The target was a bacterial transcriptional regulator of the Crp/Fnr family, with the sequence: MADSLETFDVQQFLSKAGVGKTIASFSKGSPIYAQGDTCDAVYYVQDGTIKLTVVSESGKQATIALLNPGDFAGEECMSTLQPFRSASATALTDCVLLRLTKIEMKRVVDAEVAMSGLFIAHLLARTNRIQADLIDQLFNSSEKRLARTLLLLANFGKEGVTETLVPDISQETLAAMIGCTRSRVNFFLNRFRKLGFIDYDERIRVNKSLLQVILHD

The starting binder was a nanobody, numbered here sequentially along its chain: QVQLQESGGGLVQAGGSLRLSCAASGRTFSIYAMGWFRQAPGKEREFVAAVFRINGSTYYADSVKGRFTISRDNAKNTVFLQMNSLKPEDTAVYYCAGNTTNEFDTDGKGIDYWGKGTQVTVSS

A model of the two together, with the target as the first chain:
């Protein structure tokens, strides 16, 4: 079952099905489609990398995704409620794309189980990435503050001190010290433990690796 | 107005090689994609390969991947198809095709210019 999805050749399938037969080439830096454009097609990345960006009303720009060979771009076009591109797509490298009209894409997804499976897997991967990015945005400063507070409480880095134990204090107290909820503290402590940055015994033991949280963005 | 002229066809033994050429003349600055189709007796015309002027990227039909190479002569408006490890099923009339956009339809729809074709025969 899993192997059949890994061996599914989109190019071969589309050729056999007689759809998605438009090959489009874009040079590095070229626009593929713009935020706000009416959407009429989905792209499959055959070669190259696409960058998705959004621009706010104030003019701020953000990169929200990089799409590699095997990814779809512009799949929001498949929504009955989404008549416009939600982001701009730009070729980050030279790209070769397969273009499927909205009608063609719907037909092949409806008619072929392997294509439906591939598309659903793509959507799930995108959803998981978006959720991970959102969680990071919501908790990033709180995570770093907790890490710094734990290191400070353990006297890490003072005058040759080797003690790595945090005083016996509650998660409520840690939450108050860093300015977040106890549930958020619990979430980060569990994550640090899973990553090997801290250990739980009677007290929290801080490992040197916890510095990675502070030193990396 | 663009005219496409193929050359390099002929008879070759299985396992052999041939190099096809397609020279474009006329308003060649308007051609952004060039490629090859082929048609065997009693069969429909099928896509073989395409090359794009702007970035030199290429795209191949599955049946010829690894055996055929499409390329463009930087000094001329000429596209080549190097055909290696030829098989009897490669026997066909090969047609050069050109488009005025950065797109190339593999079903032959929307192809702006066609050559007259050159015969390739691969004997067993």
């Amino acid at each position: 079952m899993a192997d059949s999805l890994e061996t599914f050749d989109v190019q071969q399938f589309l050729s056999k099905a007689g759809v998605g037969k438009t090959i489009a080439s874009f040079s590095k830096g070229s626009p593929i489609y713009a935020q706000g454009d009416t959407c009429d097609a989905v792209y499959y990345v055959q070669d190259g990398t696409i960058k998705l960006t959004v621009v706010s009303e104030s003019g701020k720009q953000a990169t929200i995704a990089l799409l590699n060979p095997g990814d779809f771009a512009g799949e929001e076009c498949m929504s009955t409620l989404q008549p416009f591109r939600s982001a701009s797509a730009t070729a980050l490298t030279d790209c070769v794309l397969l273009r499927l009209t909205k009608i063609e894409m719907k037909r092949v997804v409806d008619a072929e189980v392997a294509m439906s499976g591939l598309f659903i897997a793509h959507l799930l991967a995108r959803t998981n990435r978006i959720q991970a990015d959102l969680i990071d945005q919501l908790f990033n400063s709180s995570e770093k503050r907790l890490a710094r507070t734990l290191l400070l409480l353990a006297n890490f880095g003072k005058e040759g001190v080797t003690e790595t134990l945090v005083p016996d204090i509650s998660q409520e107290t840690l939450a108050a010290m860093i300015g977040c909820t106890r549930s958020r503290v619990n979430f980060f402590l569990n994550r640090f433990r899973k990553l090997g940055f801290i250990d739980y015994d009677e007290r929290i033991r801080v490992n040197k690796s916890l510095l990675q949280v502070i030193l990396h963005d | 107005q663009v005219q496409l002229q193929e050359s390099g066809g002929g008879l070759v033994q299985a396992g052999g090689s041939l190099r096809l050429s397609c020279a474009a003349s006329g308003r060649t600055f308007s051609i952004y994609a060039m490629g090859w189709f082929r048609q065997a007796p009693g069969k429909e015309r099928e896509f073989v390969a395409a090359v794009f002027r702007i970035n030199g990227s290429t795209y191949y039909a599955d049946s010829v991947k690894g055996r055929f190479t499409i390329s463009r002569d930087n000094a001329k408006n000429t596209v080549f198809l190097q055909m290696n490890s030829l098989k009897p099923e490669d026997t066909a009339v090969y047609y050069c095709a050109g488009n005025t956009t950065n797109e190339f339809d593999t079903d032959g729809k929307g192809i702006d210019y066609w050559g007259k074709g050159t015969q390739v025969t691969v004997s067993s």

The site centered on the target strand from T22 to F26 and the loop preceding it. The binder's CDR3 ran alongside this stretch, pairing backbone to backbone with K21, I23 and S25, while CDR2 and the framework covered the neighboring surface around Q11, I23 and S25. Nothing was measured at the bench; all structures and effects on binding were computed.

## Design 1: Y59D/D107S

In the binder's CDR2, Y59 hydrogen-bonded to target Q11 and lay against I23, Q46 and L98; in CDR3, D107 touched target K21. The modeled complex suggested that Y59D/D107S loosened binding relative to the starting design. No reliable pose emerged. A short, charged aspartate may have been a poor substitute for a ring covering hydrophobic residues.

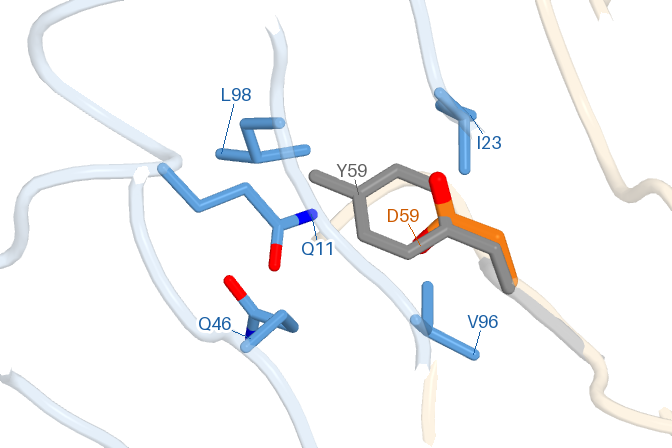
Y59D overlaid on the earlier pose near target Q11, I23, Q46 and L98, with the old side chain gray, the new one orange and target residues blue. The close-ups each come from a single predicted structure, whose polar contacts are dashed; the description keeps to bonds found in a majority of the models.

## Design 2: N55M/Y59P

Alongside Y59, this design changed CDR2 residue N55, which hydrogen-bonded to target S25 and the F26 backbone. With N55M/Y59P, predicted affinity slipped, and the binder could not be placed with confidence. Methionine lacks asparagine's polar amide, and proline can distort a strand, so either could have been responsible.

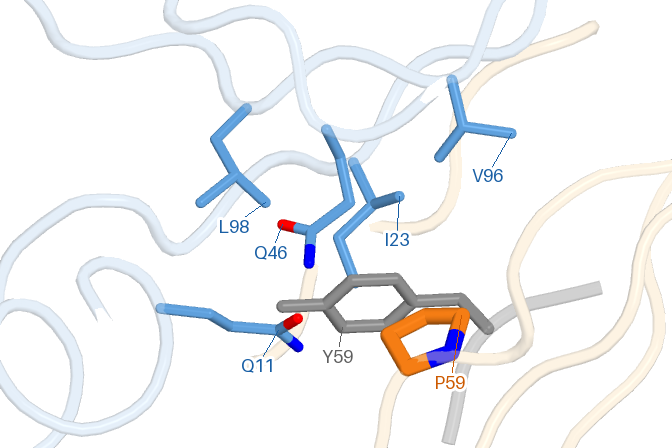
Y59P beside target Q11, I23, Q46, V96 and L98.

## Design 3: Y59L/E103L

Leucine replaced both Y59 and the CDR3 residue E103, which rested on target T22 and A24. In predicted binding, the variant underperformed the working design, still the starting sequence. Its pose was uncertain, but hydrophobic character alone apparently did not suffice at both positions together.

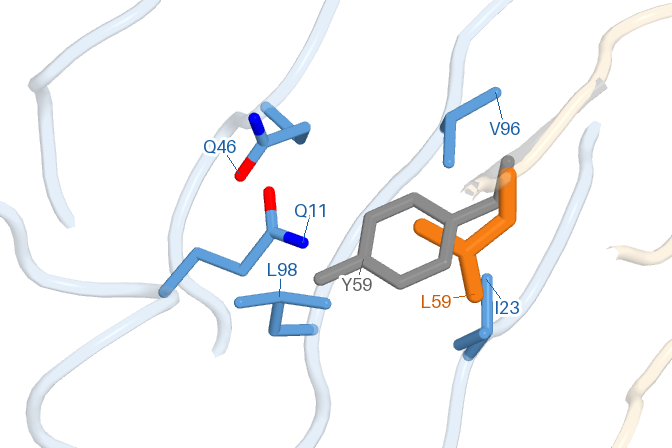
Y59L overlaid on the earlier pose near target Q11, I23, Q46 and L98.

## Design 4: S57V/F104S

Binder S57 hydrogen-bonded to target S25, and F104 paired through its backbone with I23. Against the working design, S57V/F104S was predicted to leave a poorer binder, with no dependable pose. Valine removed a hydroxyl, while serine removed bulk that may have supported CDR3.

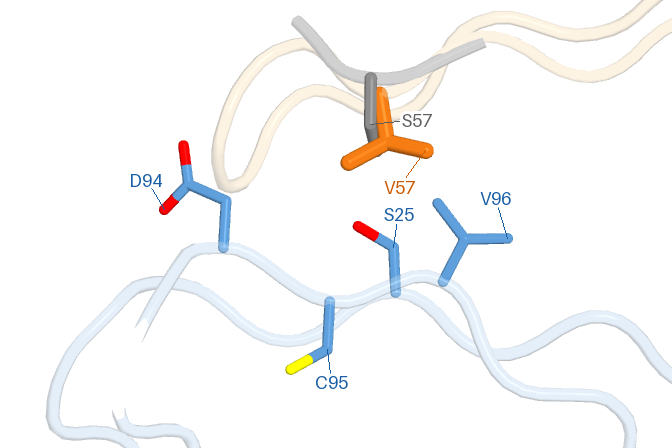
S57V overlaid on the earlier pose near target S25, D94 and V96.

## Design 5: D105N/D107L

In CDR3, D105 hydrogen-bonded to target T22, and D107 touched K21. The modeled complex suggested that D105N/D107L tightened binding, and it became the working design. N105 kept the T22 bond and added one to the K21 backbone, plausibly because an amide can donate hydrogen bonds where a carboxylate cannot. L107 settled against target G20, and binder I54 gained contact with S27. The two substitutions were not tested separately.

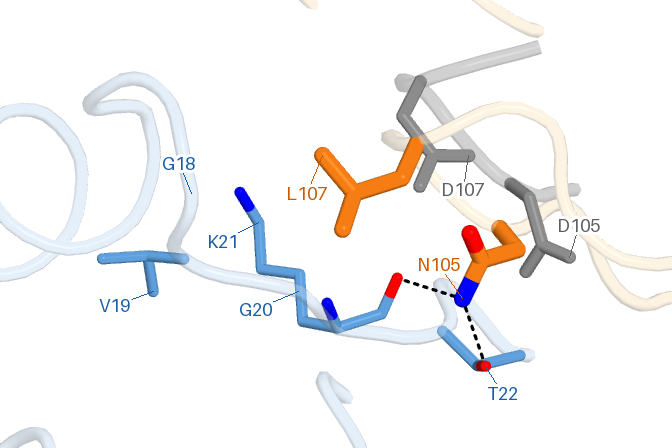
D105N/D107L beside target G18 through T22.

## Design 6: S57T/F104W

This design enlarged S57, which bonded to target S25, and F104, the backbone partner of I23. With S57T/F104W, computed affinity slipped. W104 retained the pairing, but T57 exchanged the S25 bond for contact with V96, and binder N55 lost its contacts with S25 and D94. The added bulk may have shifted CDR2, although the contacts did not establish the cause.

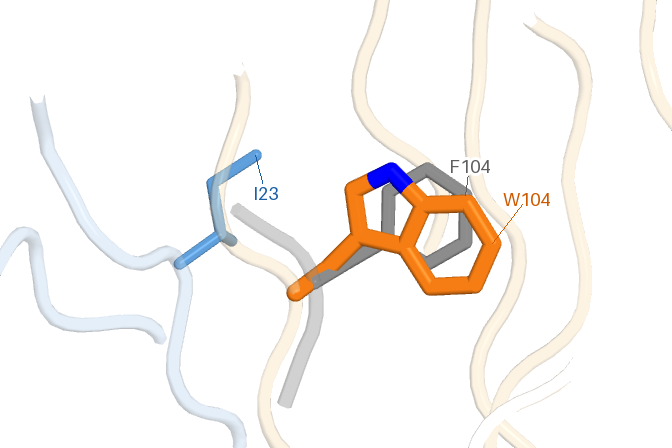
F104W beside target I23.

## Design 7: E103Y/F104L

In the working design, E103 lay on target T22 and A24 and formed a salt bridge with R99, while F104 paired with I23. The E103Y/F104L variant's predicted binding roughly paralleled the working design, which was retained. Y103 gave up the salt bridge but extended to F26, L104 kept the backbone pairing, and binder Y59 gained a hydrogen bond to Q11. These gains may have offset the lost charge interaction.

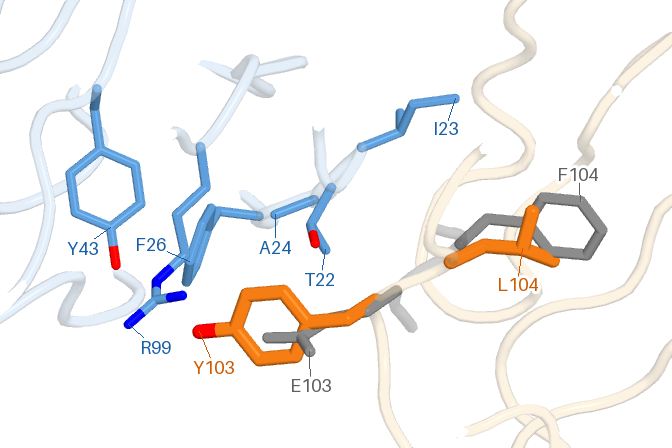
E103Y/F104L beside target T22, I23, A24, F26 and R99.

## Design 8: I54S/T106W

Binder I54 touched target S27; T106 lay against K21 and I23, bonding to the K21 backbone through both its side chain and its main chain. Against the working design, I54S/T106W was predicted to leave a weaker binder. S54 hydrogen-bonded to S27 and W106 reached S15, but the side-chain bond to K21 disappeared. The target loop may have favored a small polar partner over a large ring.

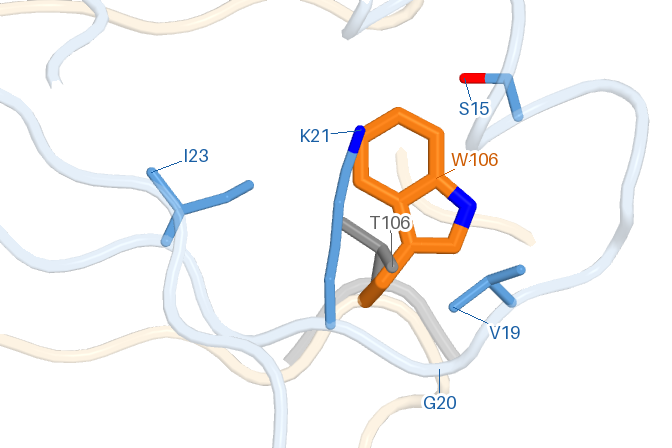
T106W beside target S15, V19, G20, K21 and I23.

## Design 9: Y59H/N105K

Binder Y59 now lay against target K21, I23, Q46 and L98, and N105 bonded to T22 and the K21 backbone. The modeling suggested that Y59H/N105K greatly loosened binding, leaving no trustworthy pose. Histidine offers a smaller, more polar ring, and lysine was probably too long to reproduce the asparagine's bonds.

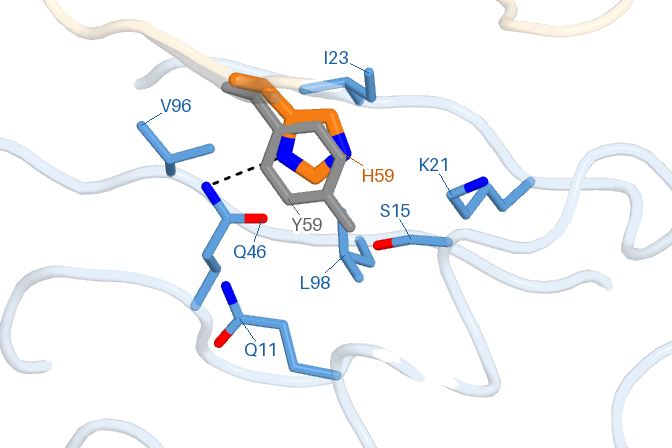
Y59H beside target K21, I23, Q46 and L98.

## Design 10: N55Y/E103D

Binder N55 bonded to target S25 and touched D94, while E103 bridged to R99. With N55Y/E103D, predicted affinity fell sharply and the pose became unreliable. Tyrosine may have crowded the CDR2 contact, and aspartate, despite keeping the charge, may have been too short to cover T22 and A24 or reach R99.

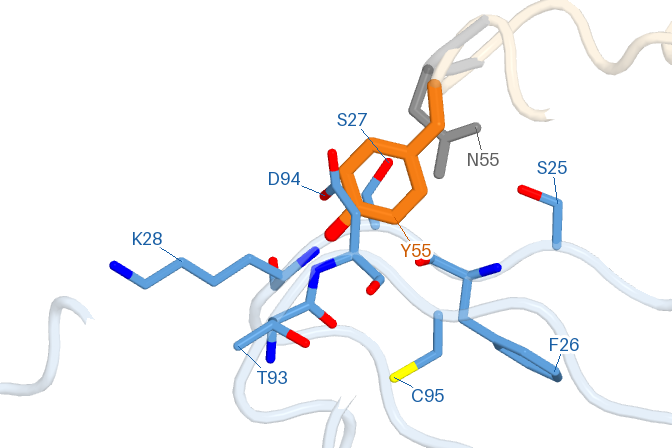
N55Y overlaid on the earlier pose near target S25, F26, S27 and D94.

## Design 11: Y59Q/N105M

This design again changed Y59, over target I23 and L98, and N105, beside K21 and T22. In predicted binding, Y59Q/N105M fell far short of the working design. No pose was well supported; the loss of the aromatic surface, the short amide or both could have accounted for it.

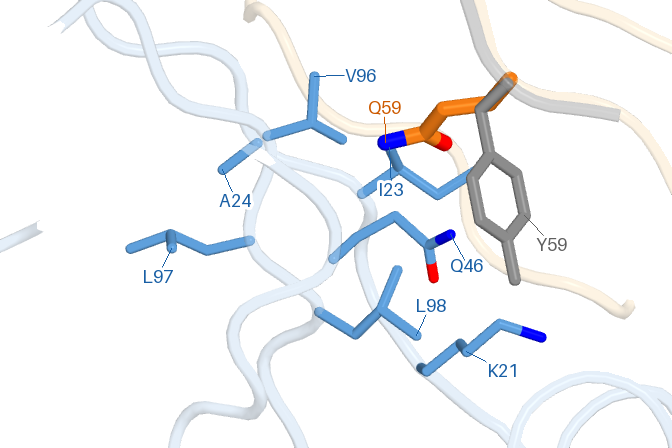
Y59Q overlaid on the earlier pose near target K21, I23, Q46 and L98.

## Design 12: N102A/T106D

In CDR3, N102 touched target S25 and paired with its backbone, while T106 bonded to K21 and touched I23. N102A/T106D was predicted to give a better binder and became the working design. A102 preserved the pairing. D106 hydrogen-bonded along the backbone of G18, V19, G20 and K21 and formed a salt bridge with K21. Such a loop, with backbone amides beside a positive charge, suits a carboxylate and probably explained the gain, although T106D was not isolated. Elsewhere, binder N55 bonded to D94 and D62 to S15, while N55 and S57 lost their bonds to S25.

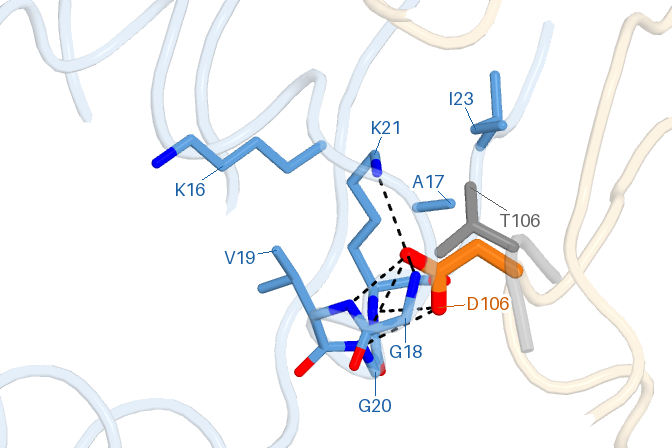
T106D beside the target loop from K16 to K21.

## Design 13: I54F/E103I

Binder I54 touched target S27, and E103 still met T22, A24 and R99. The modeling suggested that I54F/E103I loosened binding severely, with no credible pose. Isoleucine removed the salt bridge without offering the reach of the tyrosine tolerated earlier, and phenylalanine may have been too bulky beside S27.

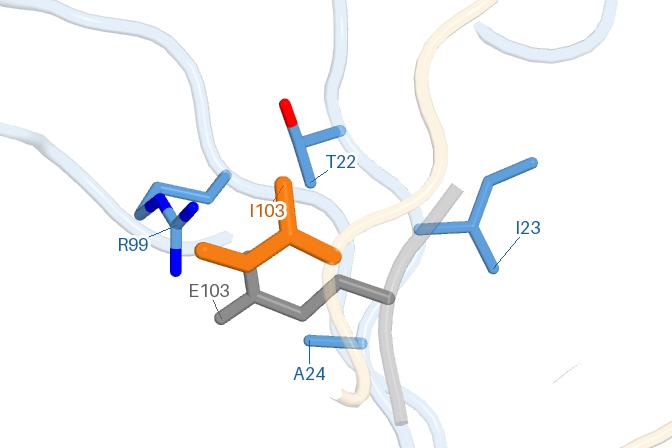
E103I overlaid on the earlier pose near target T22, A24 and R99.

## Design 14: N105L/L107T

Binder N105 bonded to target K21 and T22, and L107 covered G18 and G20. With N105L/L107T, computed affinity dropped steeply and the binder's placement was uncertain. Leucine could not supply the amide's hydrogen bonds, and threonine probably covered the glycines less well.

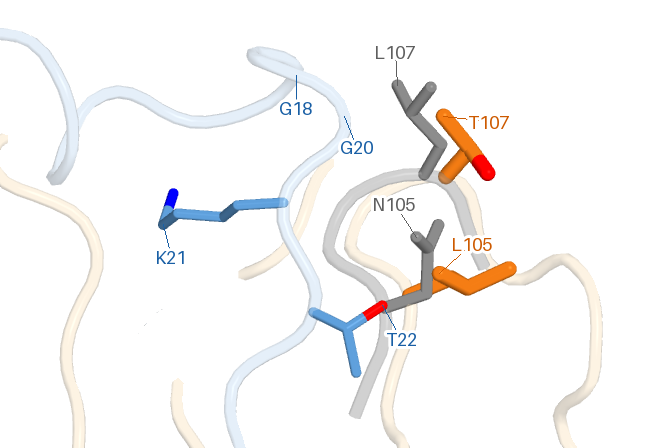
N105L/L107T overlaid on the earlier pose near target G18, G20, K21 and T22.

## Design 15: Y59L/N105T

Binder Y59 by now touched target S15 as well as K21, I23, Q46 and L98; N105 retained its bonds to K21 and T22. The Y59L/N105T variant's predicted binding greatly underperformed the working design, and no pose could be trusted. Each substitution kept some of the original chemistry, suggesting that shape also mattered at one or both positions.

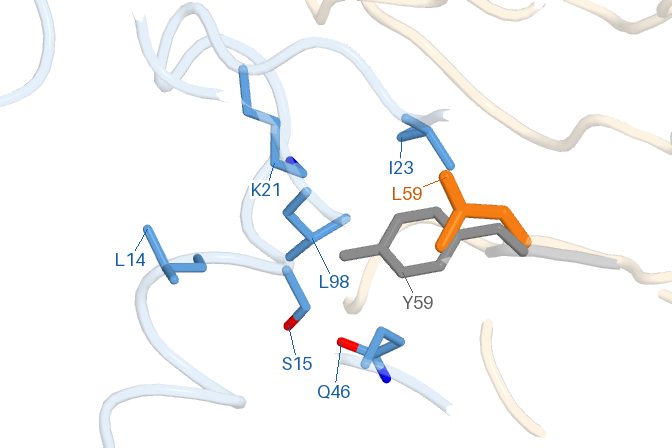
Y59L overlaid on the earlier pose near target S15, K21, I23, Q46 and L98.

## Design 16: F104N/D106E

Binder F104 paired with target I23, and D106 engaged the loop from G18 to K21. Against the working design, F104N/D106E was predicted to leave a far poorer binder, without a convincing pose. Glutamate's extra methylene may have misplaced the carboxylate, or a polar residue at 104 may have unsettled CDR3, as suspected for serine.

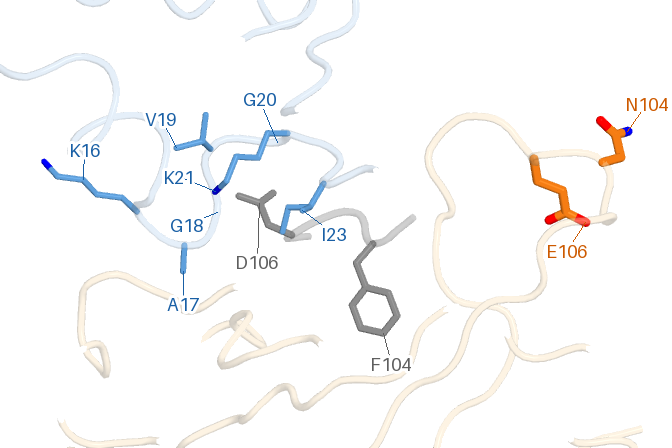
F104N/D106E overlaid on the earlier pose near target G18 through K21 and I23.

## Design 17: I54K/N55T

In CDR2, I54 touched target S27, and N55 hydrogen-bonded to D94. The modeled complex suggested that I54K/N55T tightened binding, and both substitutions were kept. T55 restored a hydrogen bond to S25 while lying against S27 and D94; K54 only grazed S27. The contacts pointed toward the compact threonine as the cause, but a contribution from lysine could not be excluded.

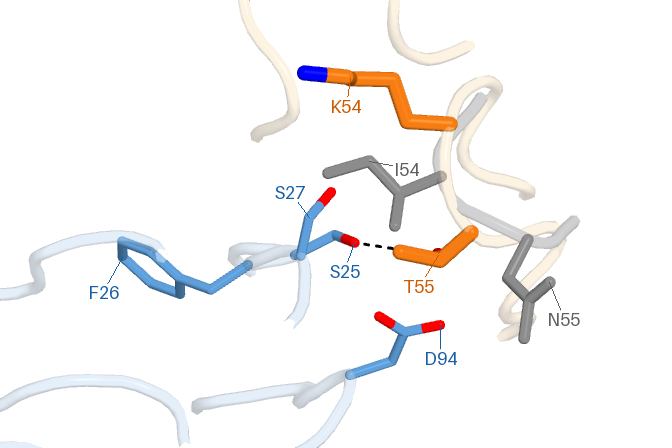
I54K/N55T beside target S25, F26, S27 and D94.

## What the predictions favored

The best design, I54K/N55T/N102A/D105N/T106D/D107L, was predicted to bind far better than the start, with a confidently modeled interface. Its sequence was: QVQLQESGGGLVQAGGSLRLSCAASGRTFSIYAMGWFRQAPGKEREFVAAVFRKTGSTYYADSVKGRFTISRDNAKNTVFLQMNSLKPEDTAVYYCAGNTTAEFNDLGKGIDYWGKGTQVTVSS

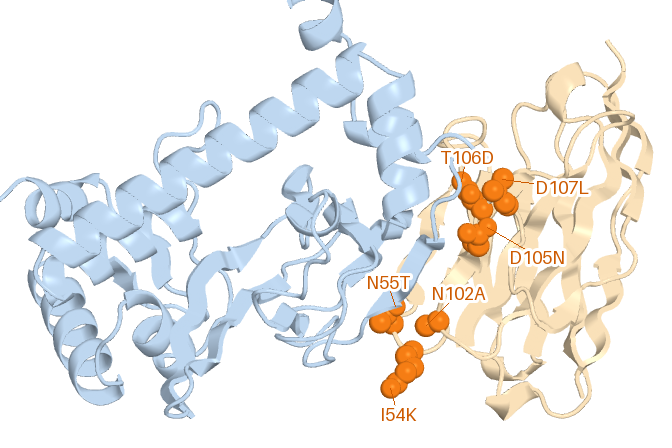
The final complex, with the target pale blue, the binder pale orange and side chains differing from the start as orange spheres.

Because substitutions came in pairs, each preference remained an inference. The predictions favored a CDR3 paired with the target backbone through binder positions 102, 104 and 106. Alanine sufficed at 102, and phenylalanine or leucine served at 104. The target's glycine-rich loop and adjoining T22 were best met by asparagine at 105, aspartate at 106 and leucine at 107. At 103, glutamate reached target R99, with tyrosine a possible alternative.

Outside CDR3, the predictions favored tyrosine at 59, which joined binder F47 and F52 around target I23, and a small polar residue such as threonine at 55, near S25 and D94. They argued against replacing Y59 or N105, placing long or bulky side chains at 55 or 106, introducing small polar residues at 104, and using aspartate or aliphatic residues at 103.